Designing a minibinder against an Imm-5-like domain-containing protein

The target is an Imm-5-like domain-containing protein: MNIYAYQRPTGEIQDIPALRKKYISIFETKDKIQIARFGLLYGQHILDITDTKPNTEITLAFEAIQEWIDGKVNYHKARNISFRHLYNMDAREEKEIIEKKIYKIIGQIASIPHVKAHGLWATDFAITLINRMYPNNLDEVQRERLKQIELIMNV

The starting binder is: SPLPTLEELEEMLEKLEAKVAEQGNKEEEVQDELDDMIFMFEMLKEIEEKIEAAKASSSSEESKEDLEEDKEDKRMLKNMLAAMLEAFSQ

In silico complex, binder last:
């Protein structure tokens, strides 16, 4: 599997390839614990830009990731929150569609303890969220990709 | 009856994706549910890789408890994906 390719579940994406490549170059220098720390920071950023308060499942996901970083639990705890709870949402209205995209991003982040590559895939899913919130707006894509680069540089 | 293999699940997903594309169905709900099933399948592949790595290495970082938990998670996720595929096909 080529982990640096866009994964099929990402779907259509309007991106800036040069910035994605910059992120990947930094991502390759980080270990899985550093990427999990990035995930906690980036998950909070996603909640902030969407004005979303975390529900119980998102809170439990962030806690499970931190517990894994601290060596208190294995990777199964965060991963199971991802597939058991974050993927059960039925979305029909625009608000719910945005919320479901947020859950998919957090689900990717919660899977980082299992497989580091989720730290890349979460950032791709986030660009599809930006594309939905700001259709045909590469300035907003640039802003978001630069934020991803800033956060991953500092873990 | 026994659960599908990962290869059978992949074939079912590919056929469903092709059917949706052939029908030109671009409704967000349909595409989103297809993407959810694809994500669950990718998670299954990751779990299978962990299981195979644990079997191949006596010095694996994965403990016996982790291996049994991965096997149970694999079984559960296969059940969930098979149920989603059946419901979506109706």
């Amino acid at each position: 599997m080529n982990i640096y390719a866009y994964q099929r579940p990402t779907g259509e994406i309007q991106d800036i390839p040069a910035l994605r490549k910059k992120y990947i170059s930094i991502f390759e220098t980080k270990d899985k614990i550093q990427i999990a720390r990035f995930g906690l920071l980036y998950g909070q950023h996603i909640l902030d830009i969407t004005d979303t308060k975390p529900n119980t499942e998102i809170t439990l996901a962030f806690e499970a990731i931190q517990e894994w970083i601290d060596g208190k639990v294995n990777y199964h705890k965060a991963r199971n929150i991802s597939f058991r709870h974050l993927y059960n949402m039925d979305a029909r209205e625009e608000k719910e569609i945005i919320e479901k995209k947020i859950y998919k991003i957090i689900g990717q982040i919660a899977s980082i303890p299992h497989v580091k590559a989720h730290g890349l895939w979460a950032t791709d899913f986030a660009i599809t969220l930006i594309n939905r919130m700001y259709p045909n707006n590469l300035d907003e894509v640039q802003r978001e990709r630069l934020k991803q680069i800033e956060l991953i540089m500092n873990v | 009856s026994p659960l599908p293999t990962l290869e059978e699940l992949e074939e079912m997903l590919e056929k469903l994706e092709a059917k949706v594309a052939e029908q030109g169905n671009k409704e967000e709900e349909v595409q989103d549910e297809l993407d959810d099933m694809i994500f669950m399948f990718e998670m299954l592949k990751e779990i299978e890789e962990k299981i195979e790595a644990a079997k191949a290495s006596s010095s694996s970082e994965e403990s016996k408890e982790d291996l049994e938990e991965d096997k149970e998670d694999k079984r559960m996720l296969k059940n969930m994906l098979a149920a989603m595929l059946e419901a979506f096909s109706q």

All structures here are computer models, and every effect on binding is predicted from them rather than measured.

The first trial makes the substitutions Q31S and K50D in the binder's helix 2. Gln31 has no steady partner, while Lys50 lies against target Tyr75 and His114, near the like-charged Lys32. Is the variant predicted to bind at least as well as the start? Yes, and far better. Ser31 hydrogen-bonds to target Thr10 and Gly11, and Asp50 to target Tyr75 and His114. Added bonds and relieved repulsion may both help. This becomes the reference, the best design so far, on which trials build until another beats it.

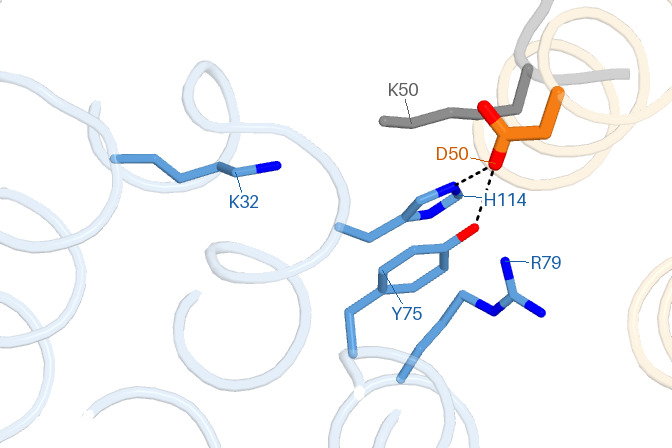
K50D, with the old side chain gray, the new one orange, and target Lys32, Tyr75, Arg79 and His114 blue. Each close-up shows one of several predicted models, with close polar atoms joined by dashes; some don't hold up in repeat predictions, and the text doesn't count them.

Binder Phe39 touches target Phe83, Tyr87, Gln108 and His118, while Met76, in binder helix 3, touches target Phe83 and Arg84. Do F39W and M76P loosen the predicted grip? They do, so the reference stays. Trp39 trades target Phe83 for Ser82, and Pro76 only grazes target Arg84. Proline may also distort its helix.

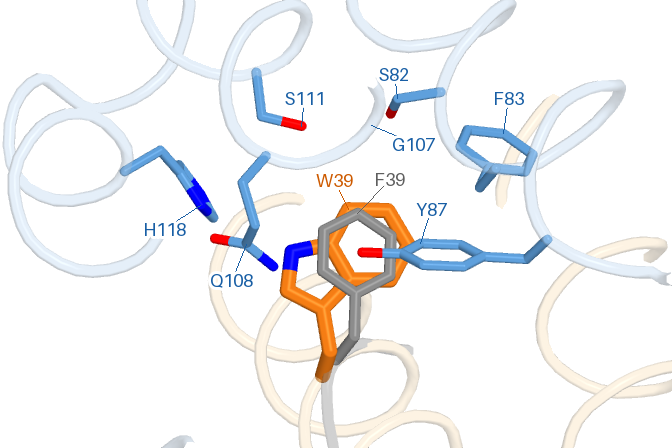
F39W among target Ser82, Phe83, Tyr87, Gln108 and His118.

Binder Glu28 forms salt bridges with target Lys101 and Arg132, and binder Asp70 bridges to target Arg79 and hydrogen-bonds to His76. Should E28Q with D70F improve, impair or maintain binding? It is predicted to impair it greatly, and is dropped. The variant cannot be placed reliably on the target, so blaming the lost charge pairs is only a guess.

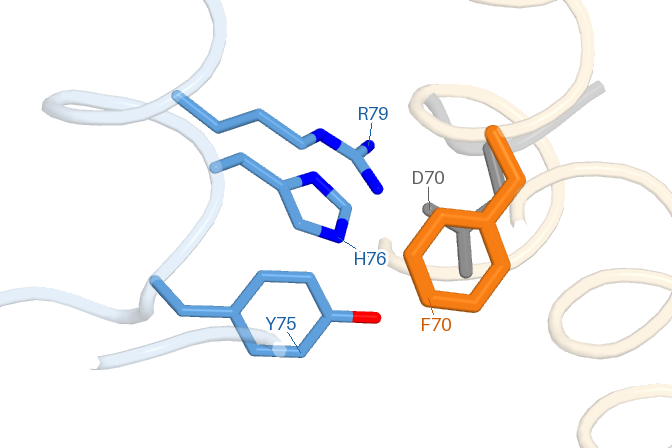
D70F with target Tyr75, His76 and Arg79.

In helix 2, Asp36 touches target Tyr87 and pairs with Lys100 and Lys104, while binder Ile38 brushes target Arg8 and Thr10. Does D36L with I38E outperform the reference? No, its predicted binding is weaker. Leu36 keeps target Tyr87 but neither lysine, and Glu38 meets target Pro9. Leaving the lysines without a polar partner here is a plausible cost.

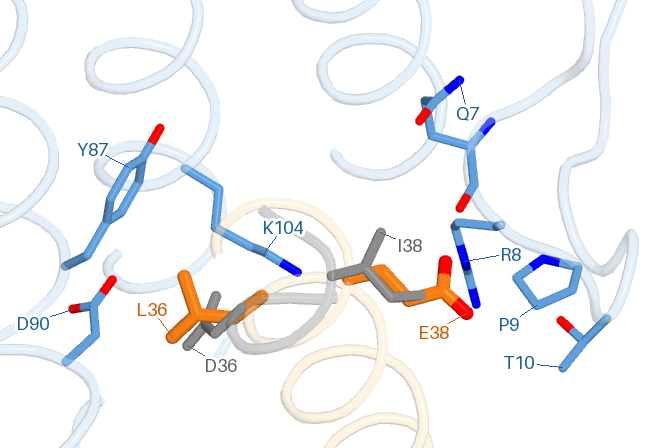
D36L and I38E with target Arg8, Pro9, Thr10, Tyr87 and Lys104.

Binder Glu46 rests on target Val115 and hydrogen-bonds to His118, and binder Leu77 touches target Phe83. Would E46Q with L77F bind less well than the reference? Yes, far less well in the model. Gln46 turns to target His114, while Phe77 stays on target Phe83. Losing the His118 bond may matter, though the bulkier ring could share the blame.

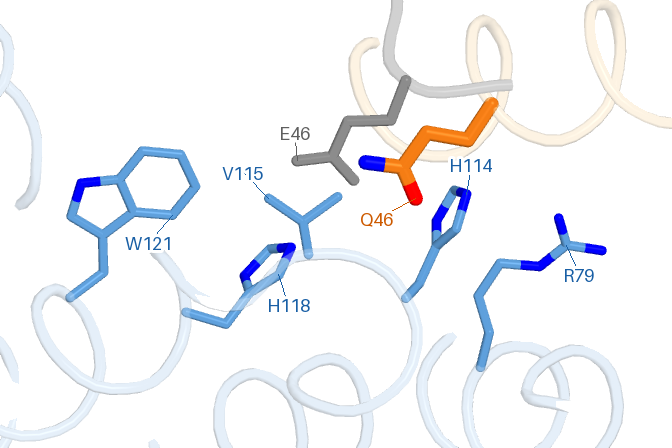
E46Q with target His114, Val115 and His118.

In helix 3, Glu69 contacts target His76 and Asn80, Asp70 holds target His76 and Arg79, and Met84 has no steady partner. Where does a variant with E69Q, D70N and M84K land? Above the reference in predicted binding, so all three carry forward. Gln69 stays on target His76, Asn70 hydrogen-bonds to target Tyr75 and Arg79, and Lys84 skims target Tyr87. Hydrogen bonds apparently can replace the salt bridge at position 70, but no single substitution can claim the gain.

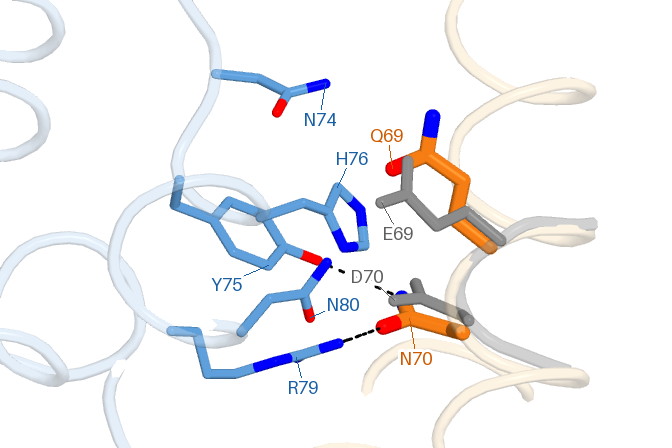
D70N and E69Q with target Tyr75, His76, Arg79 and Asn80.

Binder Glu28 still pairs with target Lys101 and Arg132, and binder Leu77 still touches target Phe83. Can E28T with L77R at least match the new reference? No, its predicted binding falls far short. Thr28 loses both salt bridges, and Arg77, though touching target Phe83, brings positive charge near target Arg79. Both changes probably suit this basic surface poorly.

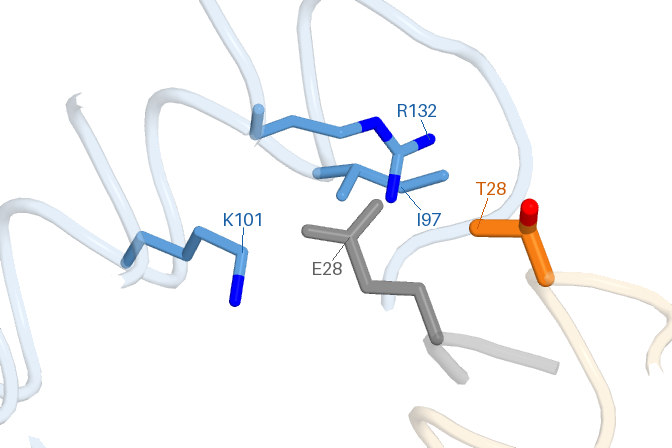
E28T with target Ile97, Lys101 and Arg132.

On the binder, Met40 grazes target Tyr87, Glu46 holds target Val115 and His118, and Asp66 hydrogen-bonds to target Tyr75 and His76. Do M40F, E46T and D66F make the binder less sticky? Yes, much less, by prediction. Phe40 reaches target Phe83 and Tyr87, Thr46 touches target His114, and Phe66 lies against target Asn74 and His76. The added aromatic contact seems not to repay the lost hydrogen bonds.

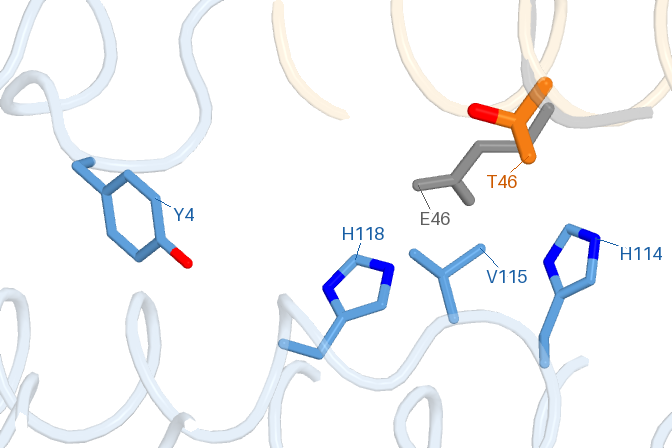
E46T with target Tyr4, His114, Val115 and His118.

Binder Glu33 pairs with target Lys100, Asn70 bonds to target Tyr75 and Arg79, and Asp73 bridges target Arg79 and Arg84. What should E33D, N70K and D73G do to binding? They are expected to impair it severely. The shorter Asp33 hardly reaches its lysine, and Lys70 and Gly73 make no steady contact. Helix 3 has probably lost its hold on the target's arginines.

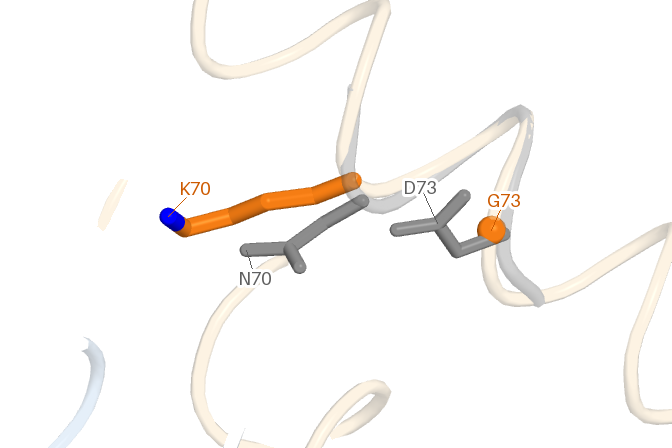
D73G and N70K, with the old binder laid onto the new pose and no target residue close enough to draw.

In helix 2, Glu42 touches target Tyr4 and Trp121, and Ile47 leans on target Arg79. Does E42Y with I47W beat the reference? No, it is predicted to do far worse. Tyr42 moves to target Met1 and Arg8, and Trp47 spreads across target Arg79, Phe83 and His114. These contacts do not readily explain the drop, though the large rings may crowd the interface.

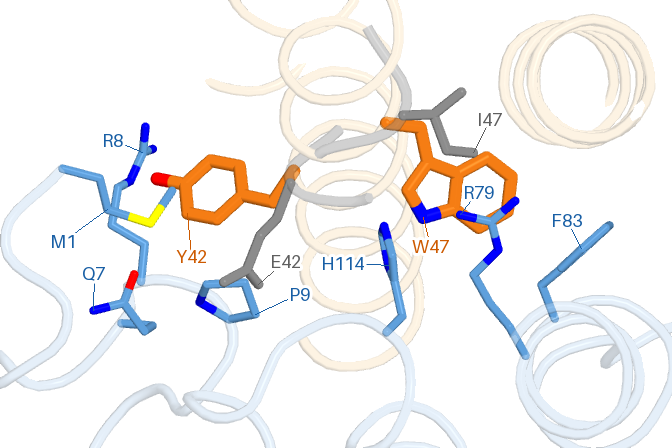
E42Y and I47W with target Met1, Arg8, Arg79, Phe83 and His114.

Binder Asp36 touches target Tyr87 and bridges to Lys100 and Lys104, while binder Met76 rests on target Phe83 and Arg84. Would D36T with M76D bind less well? No, it is predicted to bind better, and becomes the reference. The binder shifts on the target, and Asp76 gains a salt bridge to target Arg84. Thr36 keeps target Tyr87 and, unlike the earlier leucine, hydrogen-bonds to target Lys104. Either substitution, or the shift itself, could account for the gain.

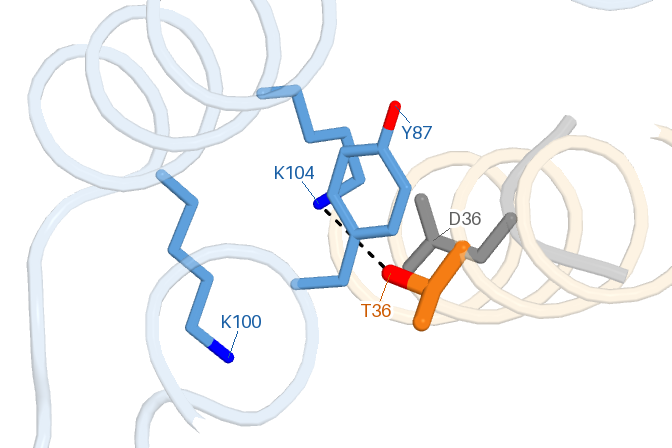
D36T with target Tyr87, Lys100 and Lys104.

Binder Met43 lies against target Arg79 and Phe83, and binder Glu68 has no steady partner. Where does M43L with E68K stand? About level in predicted binding, so the reference stays. Leu43 touches target Phe83 and Tyr87, and Lys68 remains unengaged. One medium-sized hydrophobic residue seems able to replace another.

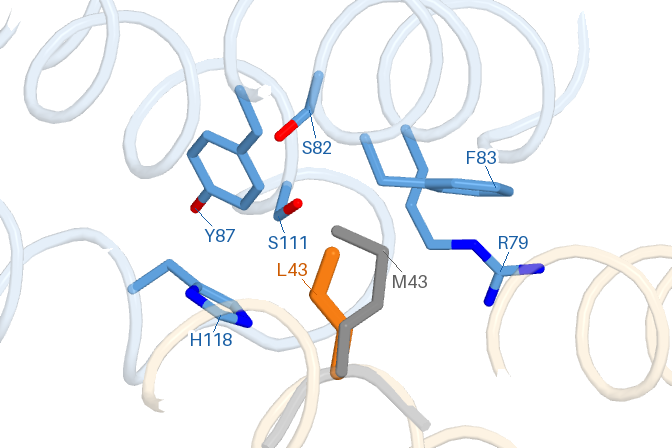
M43L with target Arg79, Phe83 and Tyr87.

Glu17, in binder helix 1, forms a salt bridge with target Arg8. Does E17I, combined with the same M43L, keep up with the reference? Yes, predicted binding roughly matches it, though neither substitution is kept. Ile17 touches target Pro9, and Leu43 touches target Arg79, Phe83 and Tyr87. Binder Asp35 now pairs with target Arg8, which may offset the lost bridge.

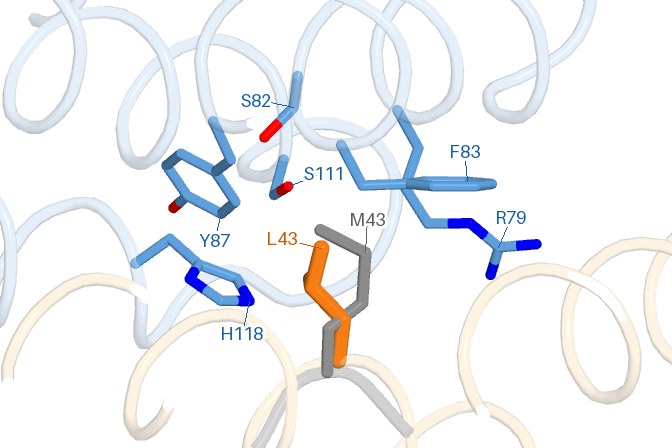
M43L among target Arg79, Ser82, Phe83 and Tyr87.

Binder Ile47 leans on target Arg79, while Ser58, in a binder loop, has no steady contact. Will I47T with S58E help, hurt or change nothing? The prediction is that it hurts. Thr47 hydrogen-bonds to target Arg79 and Glu58 stays unengaged, while binder Phe39 loses target Lys104 and Phe125. Position 47 may be better served by isoleucine's nonpolar contact.

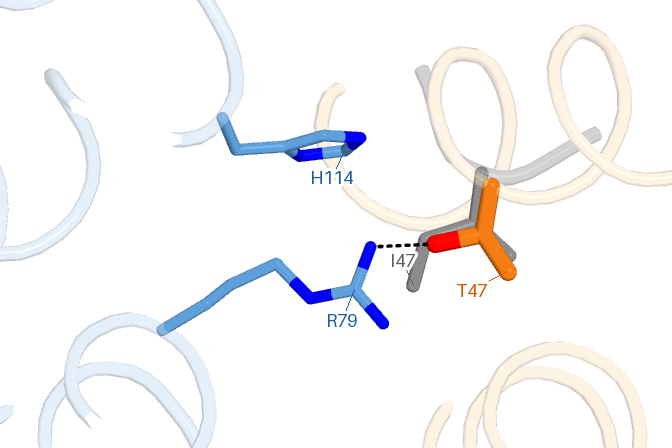
I47T with target Arg79 and His114.

Binder Glu17 pairs with target Arg8, and Glu29, in binder helix 2, sits near the like-charged target Glu94. Is E17I with E29L an improvement? No, predicted binding is on par, and the reference stays. Ile17 brushes target Pro9 and Leu29 meets target Ile97. Relieved repulsion might balance the lost salt bridge, or neither may matter much.

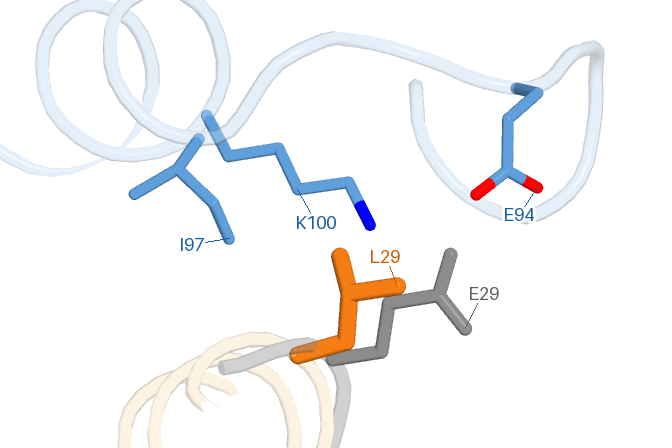
E29L with target Glu94, Ile97 and Lys100.

Binder Ile38 rests on target Arg8 and Pro9, and binder Glu72 has no steady partner. Would I38Q with E72K weaken binding? No, it is modelled as about the same, leaving the reference in place. Gln38 keeps both contacts, suggesting they need no strictly hydrophobic residue. Lys72 comes near the positive target Arg84 without evident net cost.

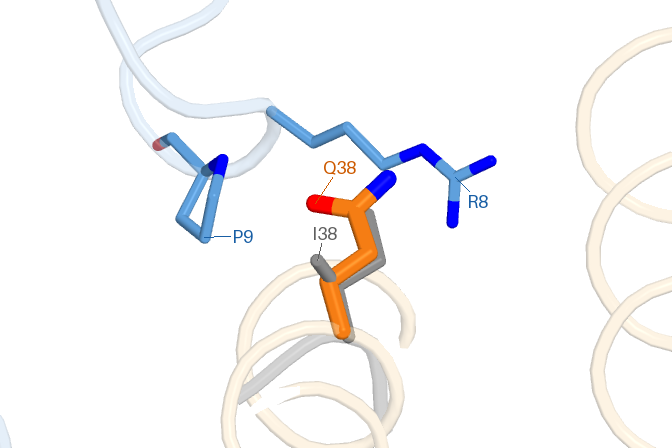
I38Q with target Arg8 and Pro9.

Binder Glu29 remains near target Glu94, and binder Glu42 now pairs with target Arg8. Where does E29L with E42T fall? On par with the reference in predicted binding, and it is not adopted. Leu29 touches target Ala91, Arg92 and Glu93, and Thr42 touches target Trp121. The Glu42 salt bridge also disappears in the other level trials, so it looks dispensable.

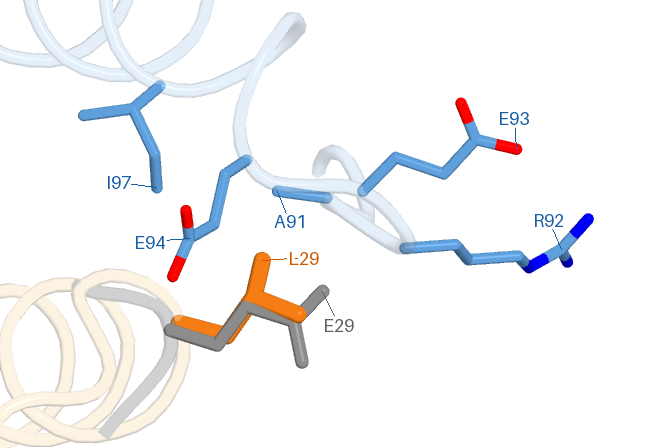
E29L with target Ala91, Arg92, Glu93 and Glu94.

The best design carries Q31S, D36T, K50D, E69Q, D70N, M76D and M84K. Its interface is modelled with confidence, and it is predicted to bind far better than the start: SPLPTLEELEEMLEKLEAKVAEQGNKEEEVSDELDTMIFMFEMLKEIEEDIEAAKASSSSEESKEDLEQNKEDKRDLKNMLAAKLEAFSQ

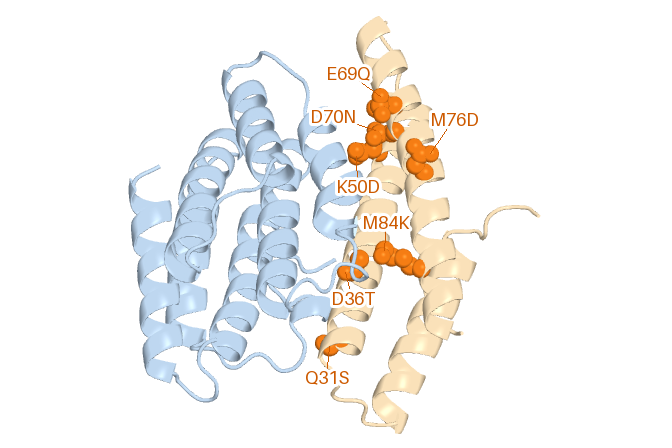
The final complex, with the target pale blue, the binder pale orange and side chains that differ from the start as orange spheres.

The predictions favor a binder whose helices 2 and 3 surround a hydrophobic center with acidic and polar residues, although every trial combines substitutions, so individual roles are inferred. Binder Phe39, Met40, Met43, Leu77 and Met80 cover target Phe83 and Tyr87, with binder Ile47 against target Arg79. Around them, the favored binder residues are acids at 28 for target Arg132, at 32 for target Lys100 and Lys104, and at 73 and 76 for the target's Arg79 and Arg84 patch. Hydrogen bonds run from binder Thr36 to target Lys104, Glu46 to target His118, Asp50 to target His114, and Asp66 and Asn70 to target Tyr75 and its neighbors.

Binder positions 17 and 29 appear tolerant, and 43 accepts leucine. The predictions argue against giving up the acids at 28, 46 or 73, placing positive charge at 50, 70 or 77, introducing larger aromatic rings at the interface, or putting proline or glycine into the contact face of helix 3.